Designing an antibody against a Rathayibacter acyl carrier protein

One arginine stands out on the helical face of this target, a positive charge among glutamates and an aspartate. The target is an acyl carrier protein from Rathayibacter, and our binder is an antibody Fv. Every structure and outcome here is an in silico prediction, with nothing measured.

Target sequence: MMTSATEIFSALVGRAGELLAEKGEAWATEDVPTIHTSLRDLRLDSMEQVELISDLEVQFRVEIDDHRMREARTVGDVCNAIAGETKNSDPVREDF

Starting antibody: VH: EVQLQQSGAELVKPGASVKLSCTASGFTSTKKIVHWVKQRPEKGLEWIGRILLRIGLTKYDPKFQDKATITADTSSNTAYLQLSSLTSEDTAVYYCAGDDAGDKDYWGQGTTLTVSS VL: DIQMTQSPASLSASVGETVTITCRASGNINKFLAWYQQKQGKSPQLLVYNANNLADGVPSRFSGSGSGTQYSLKINSLQPEDFGSYYCQHQGFSRTTFGGGTKLEIK

Co-folded model of the target and the binder:
């Protein structure tokens, strides 16, 4: 089975939530991330963002292009970067 | 071409400490993560912990939190596993493993640790 | 904490048979599951990652499947070189857990 956009998004949000929880925080119900959520609004500091991205690269066995990472602004941008590097994935769908 | 070379077998006394090493070679890019895995004789595989090389961040299985310390020296492409307060239960083969982007992983050859009074 | 229950613990089969090894997770692991083969005296080798992706160089007679809490490794048309131990592994972000292993003996 191919890696789906749902699997990538769920992994990102799940891992980001774990990182917040490690510092005693959580998103309010209205702030649960979507593909349009800004990376800055995840409330992770720069080291936590590196950890998040590194964990996702390991999980999906990809190395995200540095140029794409510099241009990424939203959760969706990161999901699309991962999907573009996976071996058998379809393009990330807009139905998030 | 990619290799994880582990340090040689160790014979140590109970109560001592030991530091095992795992050196990467043949990589064209920096490894992102190194895992340590324990395998006791006639037992299965047990994950000890891992280190994210980019930032030096470690995670451990709770069973090893007070037993193991994982470090790395990126200038020598070497990861380390230090085991403290050794007992006979620490007698095992210890593997390091690293990922590479893609559909392959790499395992060291294993280091046999024997803890004997 | 996610626990992995692997079954059977041992299995005997003849060359040419098809076998299935299973792993059950104590909670949803979202297909973050790998399968490893370990031959006696050797390091483990990756067979399958992310539940159903075959690792490089692995014969197509191996396949992985599953989702949620239930996962399987299937080996079609067993060959003599398939003898050894098999482990599932949940790759969690904070923690990794191996199953108890399956020893596959070829009759």
């Amino acid at each position: 089975m191919m890696t789906s956009a749902t699997e990538i998004f769920s992994a990102l949000v799940g891992r980001a939530g774990e990182l917040l929880a490690e510092k005693g925080e959580a998103w309010a119900t209205e702030d649960v991330p979507t593909i349009h959520t800004s990376l800055r609004d995840l409330r992770l500091d720069s080291m936590e963002q590196v950890e998040l991205i590194s964990d996702l690269e390991v999980q999906f066995r990809v190395e995200i292009d540095d140029h794409r990472m510099r241009e990424a602004r939203t959760v969706g941008d990161v999901c699309n970067a991962i999907a573009g590097e996976t071996k058998n994935s379809d393009p990330v769908r807009e139905d998030f | 071409e990619v290799q994880l070379q582990q340090s040689g077998a160790e014979l140590v006394k109970p109560g001592a400490s030991v530091k095992l090493s795992c050196t990467a070679s043949g990589f064209t890019s920096t490894k992102k993560i190194v895992h340590w895995v324990k395998q006791r004789p006639e037992k299965g595989l047990e994950w000890i912990g891992r280190i994210l090389l980019r930032i030096g961040l470690t995670k451990y299985d709770p069973k090893f939190q007070d037993k193991a310390t994982i470090t790395a020296d990126t200038s020598s492409n070497t990861a380390y596993l230090q085991l403290s307060s050794l007992t006979s239960e620490d007698t095992a083969v210890y593997y390091c493993a690293g990922d590479d982007a893609g559909d392959k992983d790499y395992w060291g050859q294993g280091t046999t640790l024997t803890v004997s009074s | 904490d996610i626990q992995m229950t692997q079954s059977p613990a041992s299995l005997s089969a003849s060359v040419g048979e098809t076998v299935t090894i299973t792993c059950r997770a104590s909670g949803n692991i979202n297909k973050f599951l790998a399968w490893y083969q370990q031959k006696q005296g050797k390091s483990p080798q990756l067979l399958v990652y992310n539940a159903n992706n075959l690792a490089d160089g692995v014969p197509s007679r191996f396949s992985g499947s599953g989702s949620g809490t239930q996962y399987s490794l299937k080996i079609n048309s067993l060959q003599p070189e398939d003898f050894g131990s098999y482990y599932c592994q949940h790759q969690g972000f904070s923690r990794t857990t191996f199953g108890g292993g399956t020893k596959l003996e070829i009759k």

Numbering runs sequentially along each chain. Antibody residues are marked heavy or light; the others, including that arginine, Arg15, belong to the target.

We begin with light F32W, in CDR-L1, where phenylalanine rests against Gln59 and Phe60. The ranking holds level. Tryptophan touches the same pair, so the larger ring apparently adds little, and we keep phenylalanine.

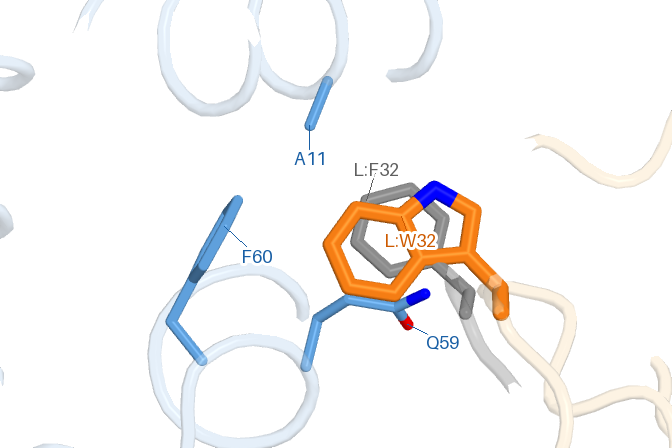
Light F32W, with the old side chain gray, the new one orange, and target residues Ala11, Gln59 and Phe60 blue. In every panel, a dashed line is a polar contact in that particular model; a bond that most other predictions lack is treated as absent in the text.

Heavy I55N replaces a CDR-H2 isoleucine lying against Met47 and Val50. Predicted affinity is about the same, so isoleucine stays. The pose shifts and asparagine hydrogen-bonds to Ser54; new polar contacts may offset the lost packing.

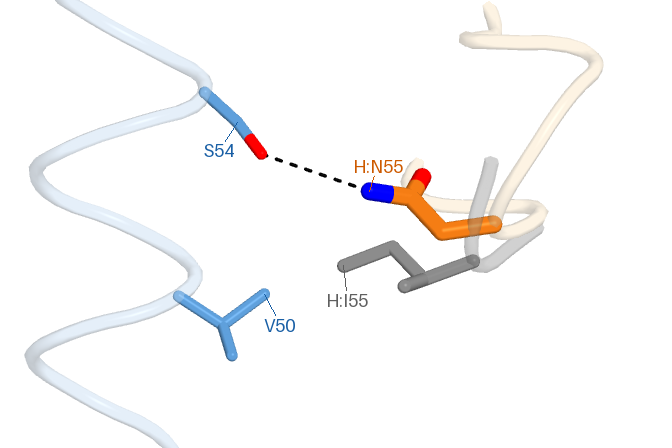
Heavy I55N near Val50 and Ser54, with the old binder laid onto the new pose.

In CDR-L3, light S94Y changes a serine that hydrogen-bonds to Arg15. The variant ranks lower. Tyrosine leans on Glu18 instead, probably a poor exchange for that bond.

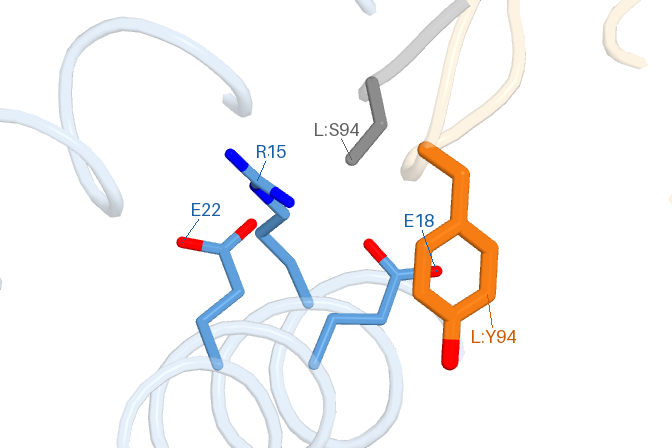
Light S94Y beside Arg15, Glu18 and Glu22.

Heavy K32N alters a CDR-H1 lysine that contacts Glu63. The modelled interaction gets weaker. Asparagine finds no steady partner, suggesting that this acidic edge suits a longer, positive side chain.

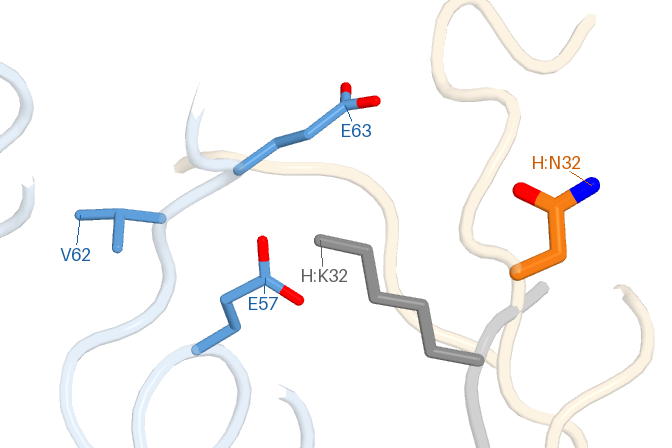
Heavy K32N with Glu57, Val62 and Glu63.

Light S94F returns us to the serine bonded to Arg15. Predicted affinity falls sharply, and no reliable pose emerges. Both aromatic replacements do worse than serine, so the position likely needs something small and polar.

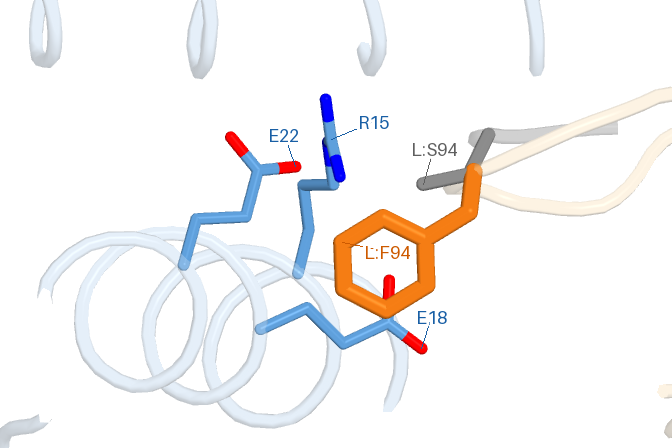
Light S94F near Arg15, Glu18 and Glu22.

Now take light K31Y, at a CDR-L1 lysine with no lasting target contact. It underperforms badly in silico. The antibody cannot be placed with confidence, and the contacts do not explain why.

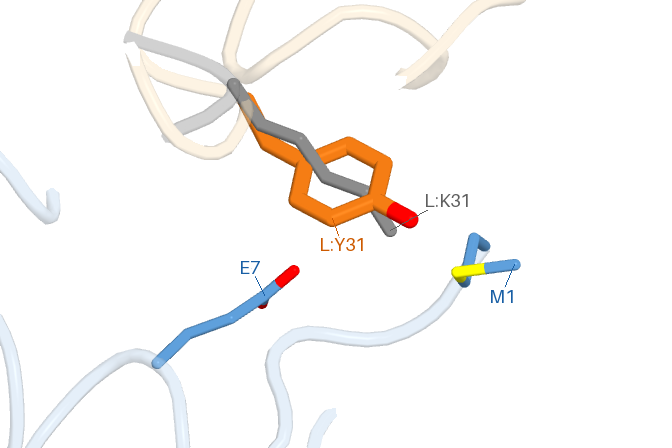
Light K31Y near Met1 and Glu7, with the variant laid onto the earlier pose.

Heavy R50Y removes a CDR-H2 arginine that forms a salt bridge with Asp55 but sits near the positive Arg15. The rank hardly moves. Tyrosine only grazes Asp55, which heavy Lys59 now pairs with, so losses and gains may cancel. The start remains the best design so far.

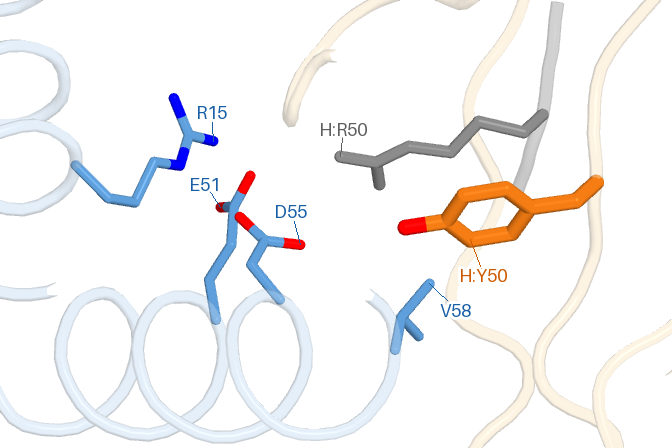
Heavy R50Y among Arg15, Glu51, Asp55 and Val58.

Heavy I33F changes a CDR-H1 isoleucine touching Val58. This design ranks higher, and we carry it forward. Phenylalanine spans Ser54, Asp55 and Val58, while heavy Asp99 also meets Val58. Broader coverage of the helix is the likely benefit.

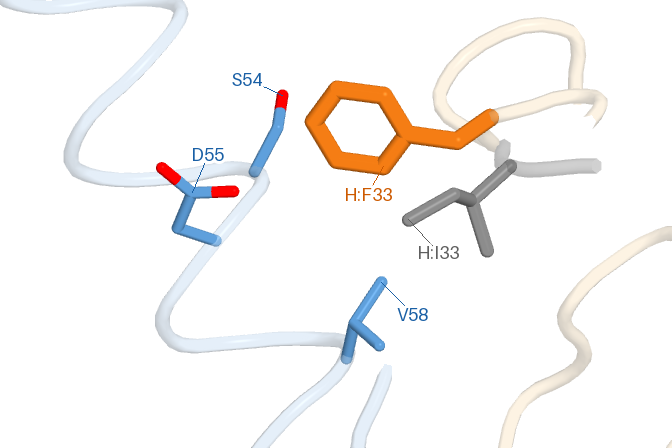
Heavy I33F with Ser54, Asp55 and Val58.

On that background, heavy I55Y revisits the isoleucine against Met47 and Val50. The modelled interaction is essentially unchanged. Tyrosine covers the same hydrophobic pair, which seems tolerant of different partners, and we retain isoleucine.

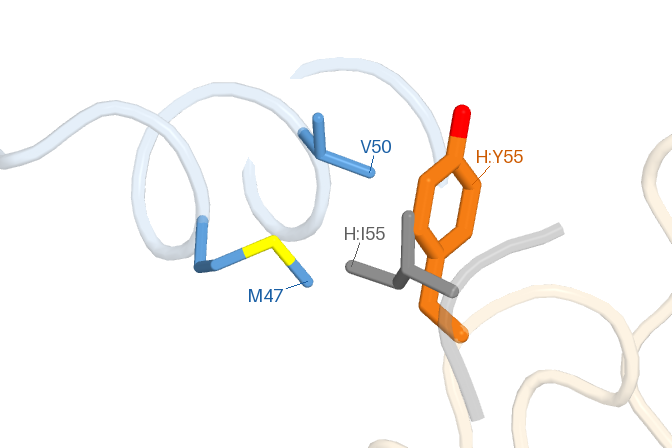
Heavy I55Y beside Met47 and Val50.

Light F93V shrinks a CDR-L3 phenylalanine that contacts Arg15, Asp55 and Gln59. Predicted affinity rises greatly, making this the best design so far. Valine touches Arg15, Glu18, Leu19, Glu51 and Asp55, and its backbone hydrogen-bonds to Glu18. Heavy Arg50 loses its bridge to Asp55, but neither it nor heavy Lys59 now crowds Arg15. The smaller residue probably lets the loop settle closer and eases charge repulsion.

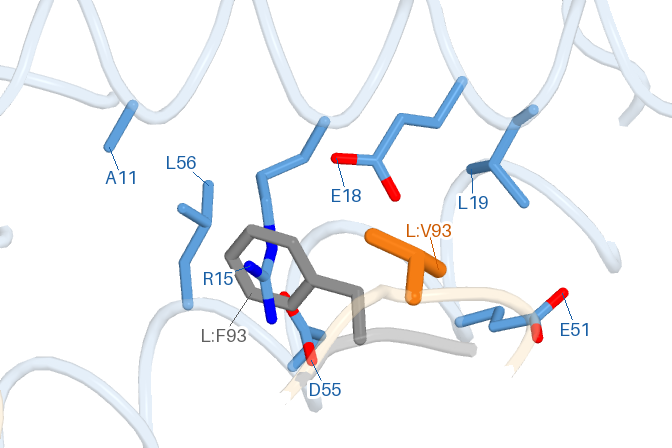
Light F93V amid target residues including Arg15, Glu18, Leu19 and Asp55.

In CDR-H3, heavy D99L replaces the aspartate resting on Val58. The mutation underperforms in silico. Leucine makes no steady contact, and the links from heavy Lys32 to Glu63 and light Asn50 to Gln59 disappear. A hydrophobic neighbour is apparently not enough to make leucine fit.

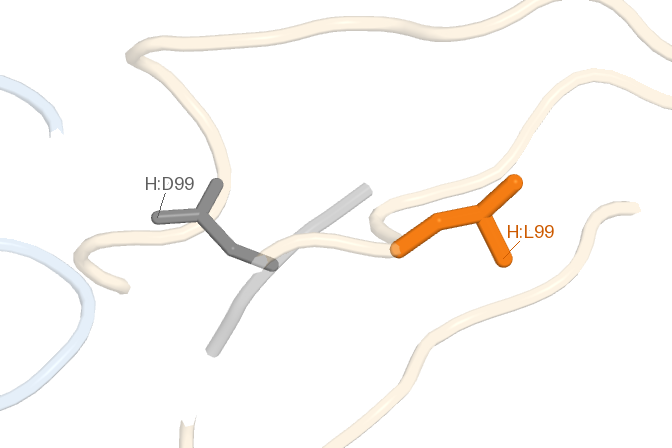
Heavy D99L, with the old binder laid onto the new pose.

Next door, heavy D100S changes an aspartate with no stable target partner. It ranks about equally, and we leave it behind. Serine hydrogen-bonds to Arg61, perhaps balancing the loss of the bridge between heavy Lys32 and Glu63.

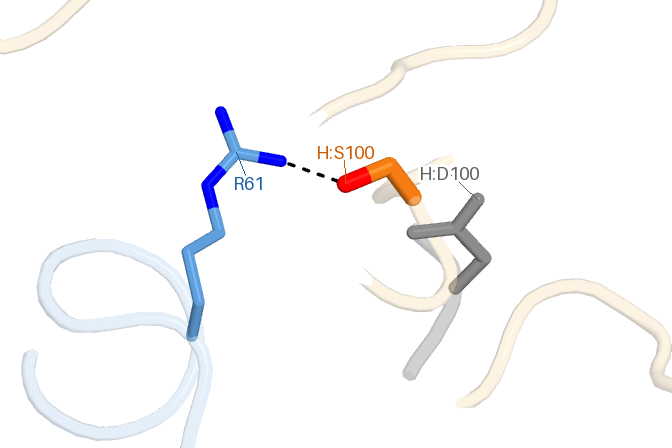
Heavy D100S beside Arg61.

Light N50R replaces a CDR-L2 asparagine that hydrogen-bonds to the Gln59 backbone. The modelled interaction gets stronger, and we adopt the mutation. Arginine preserves that bond, lies along Gln59 and Phe60, and forms a salt bridge with Glu7. Its reach and charge likely outweigh the loss of heavy Lys32's bridge to Glu63.

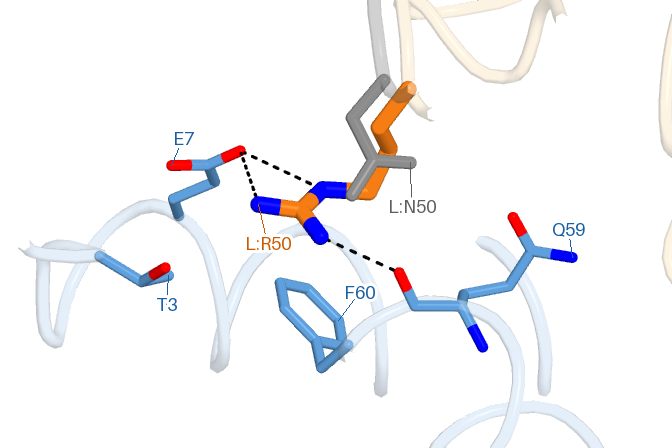
Light N50R with Thr3, Glu7, Gln59 and Phe60.

Light V93F puts phenylalanine back where valine touches Arg15, Glu18, Leu19 and Asp55. It ranks far lower than the best design so far. The backbone bond to Glu18 goes, and heavy Arg50 and heavy Lys59 approach Arg15 again, supporting the idea that bulk here compromises the wider fit.

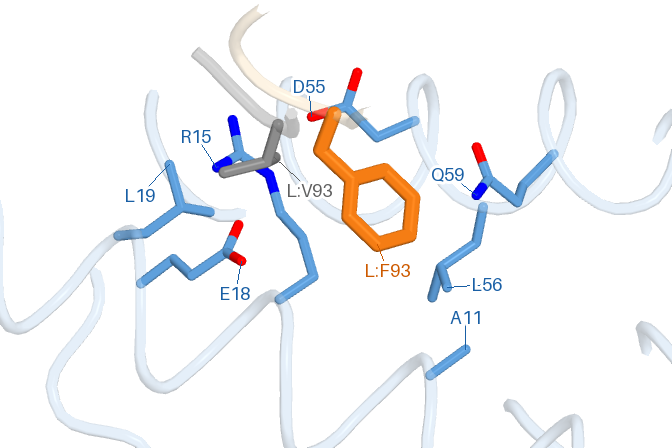
Light V93F amid target residues including Arg15, Glu18, Asp55, Leu56 and Gln59.

Light F32T removes the ring that now meets Ala11, Arg15 and Gln59. Predicted affinity holds roughly steady, so phenylalanine stays. Threonine merely brushes Arg15 and Gln59, but a new hydrogen bond from light Asn30 to Ser10 may compensate.

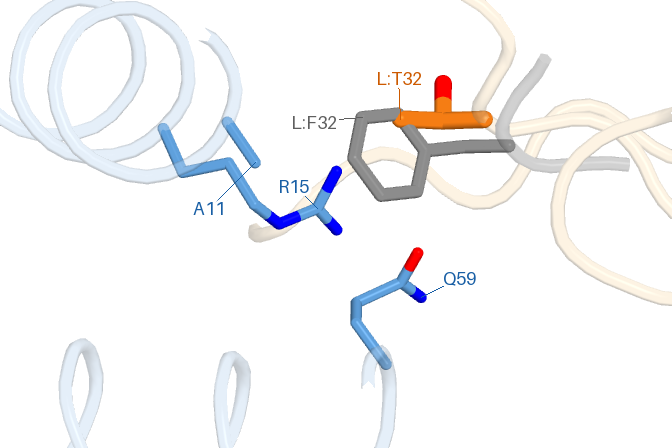
Light F32T near Ala11, Arg15 and Gln59.

The best design overall combines heavy I33F with light N50R/F93V, and its predicted binding ranks far above the start.

Final antibody: VH: EVQLQQSGAELVKPGASVKLSCTASGFTSTKKFVHWVKQRPEKGLEWIGRILLRIGLTKYDPKFQDKATITADTSSNTAYLQLSSLTSEDTAVYYCAGDDAGDKDYWGQGTTLTVSS VL: DIQMTQSPASLSASVGETVTITCRASGNINKFLAWYQQKQGKSPQLLVYRANNLADGVPSRFSGSGSGTQYSLKINSLQPEDFGSYYCQHQGVSRTTFGGGTKLEIK

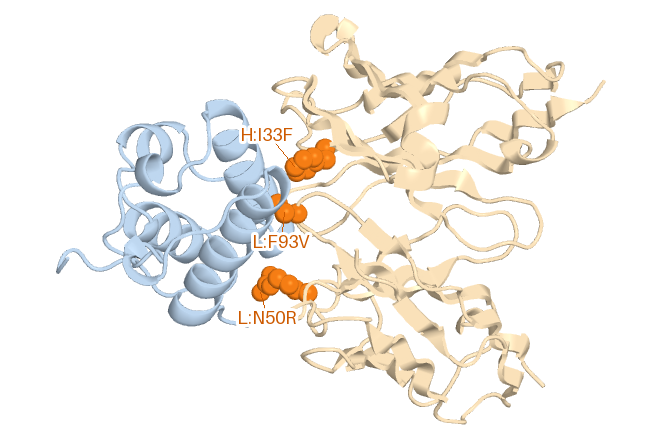
The final complex, with the target pale blue, the binder pale orange and side chains that differ from the start as orange spheres.

So what does this target want? The predictions favor an aromatic ring at heavy 33 across Ser54, Asp55 and Val58, a compact hydrophobic residue at light 93 beside Arg15 and Leu19, and a long, positive side chain at light 50 reaching Glu7. Around these, heavy Lys32, heavy Arg50, heavy Lys59 and light Arg95 pair with the target's glutamates, while CDR-H2 covers Met47 and Val50.

Light 32 and heavy 50, 55 and 100 tolerate the replacements tried, without predicted gain. The predictions favor keeping light Lys31, light Ser94, heavy Lys32 and heavy Asp99, and above all avoiding aromatic bulk at light 31, 93 and 94.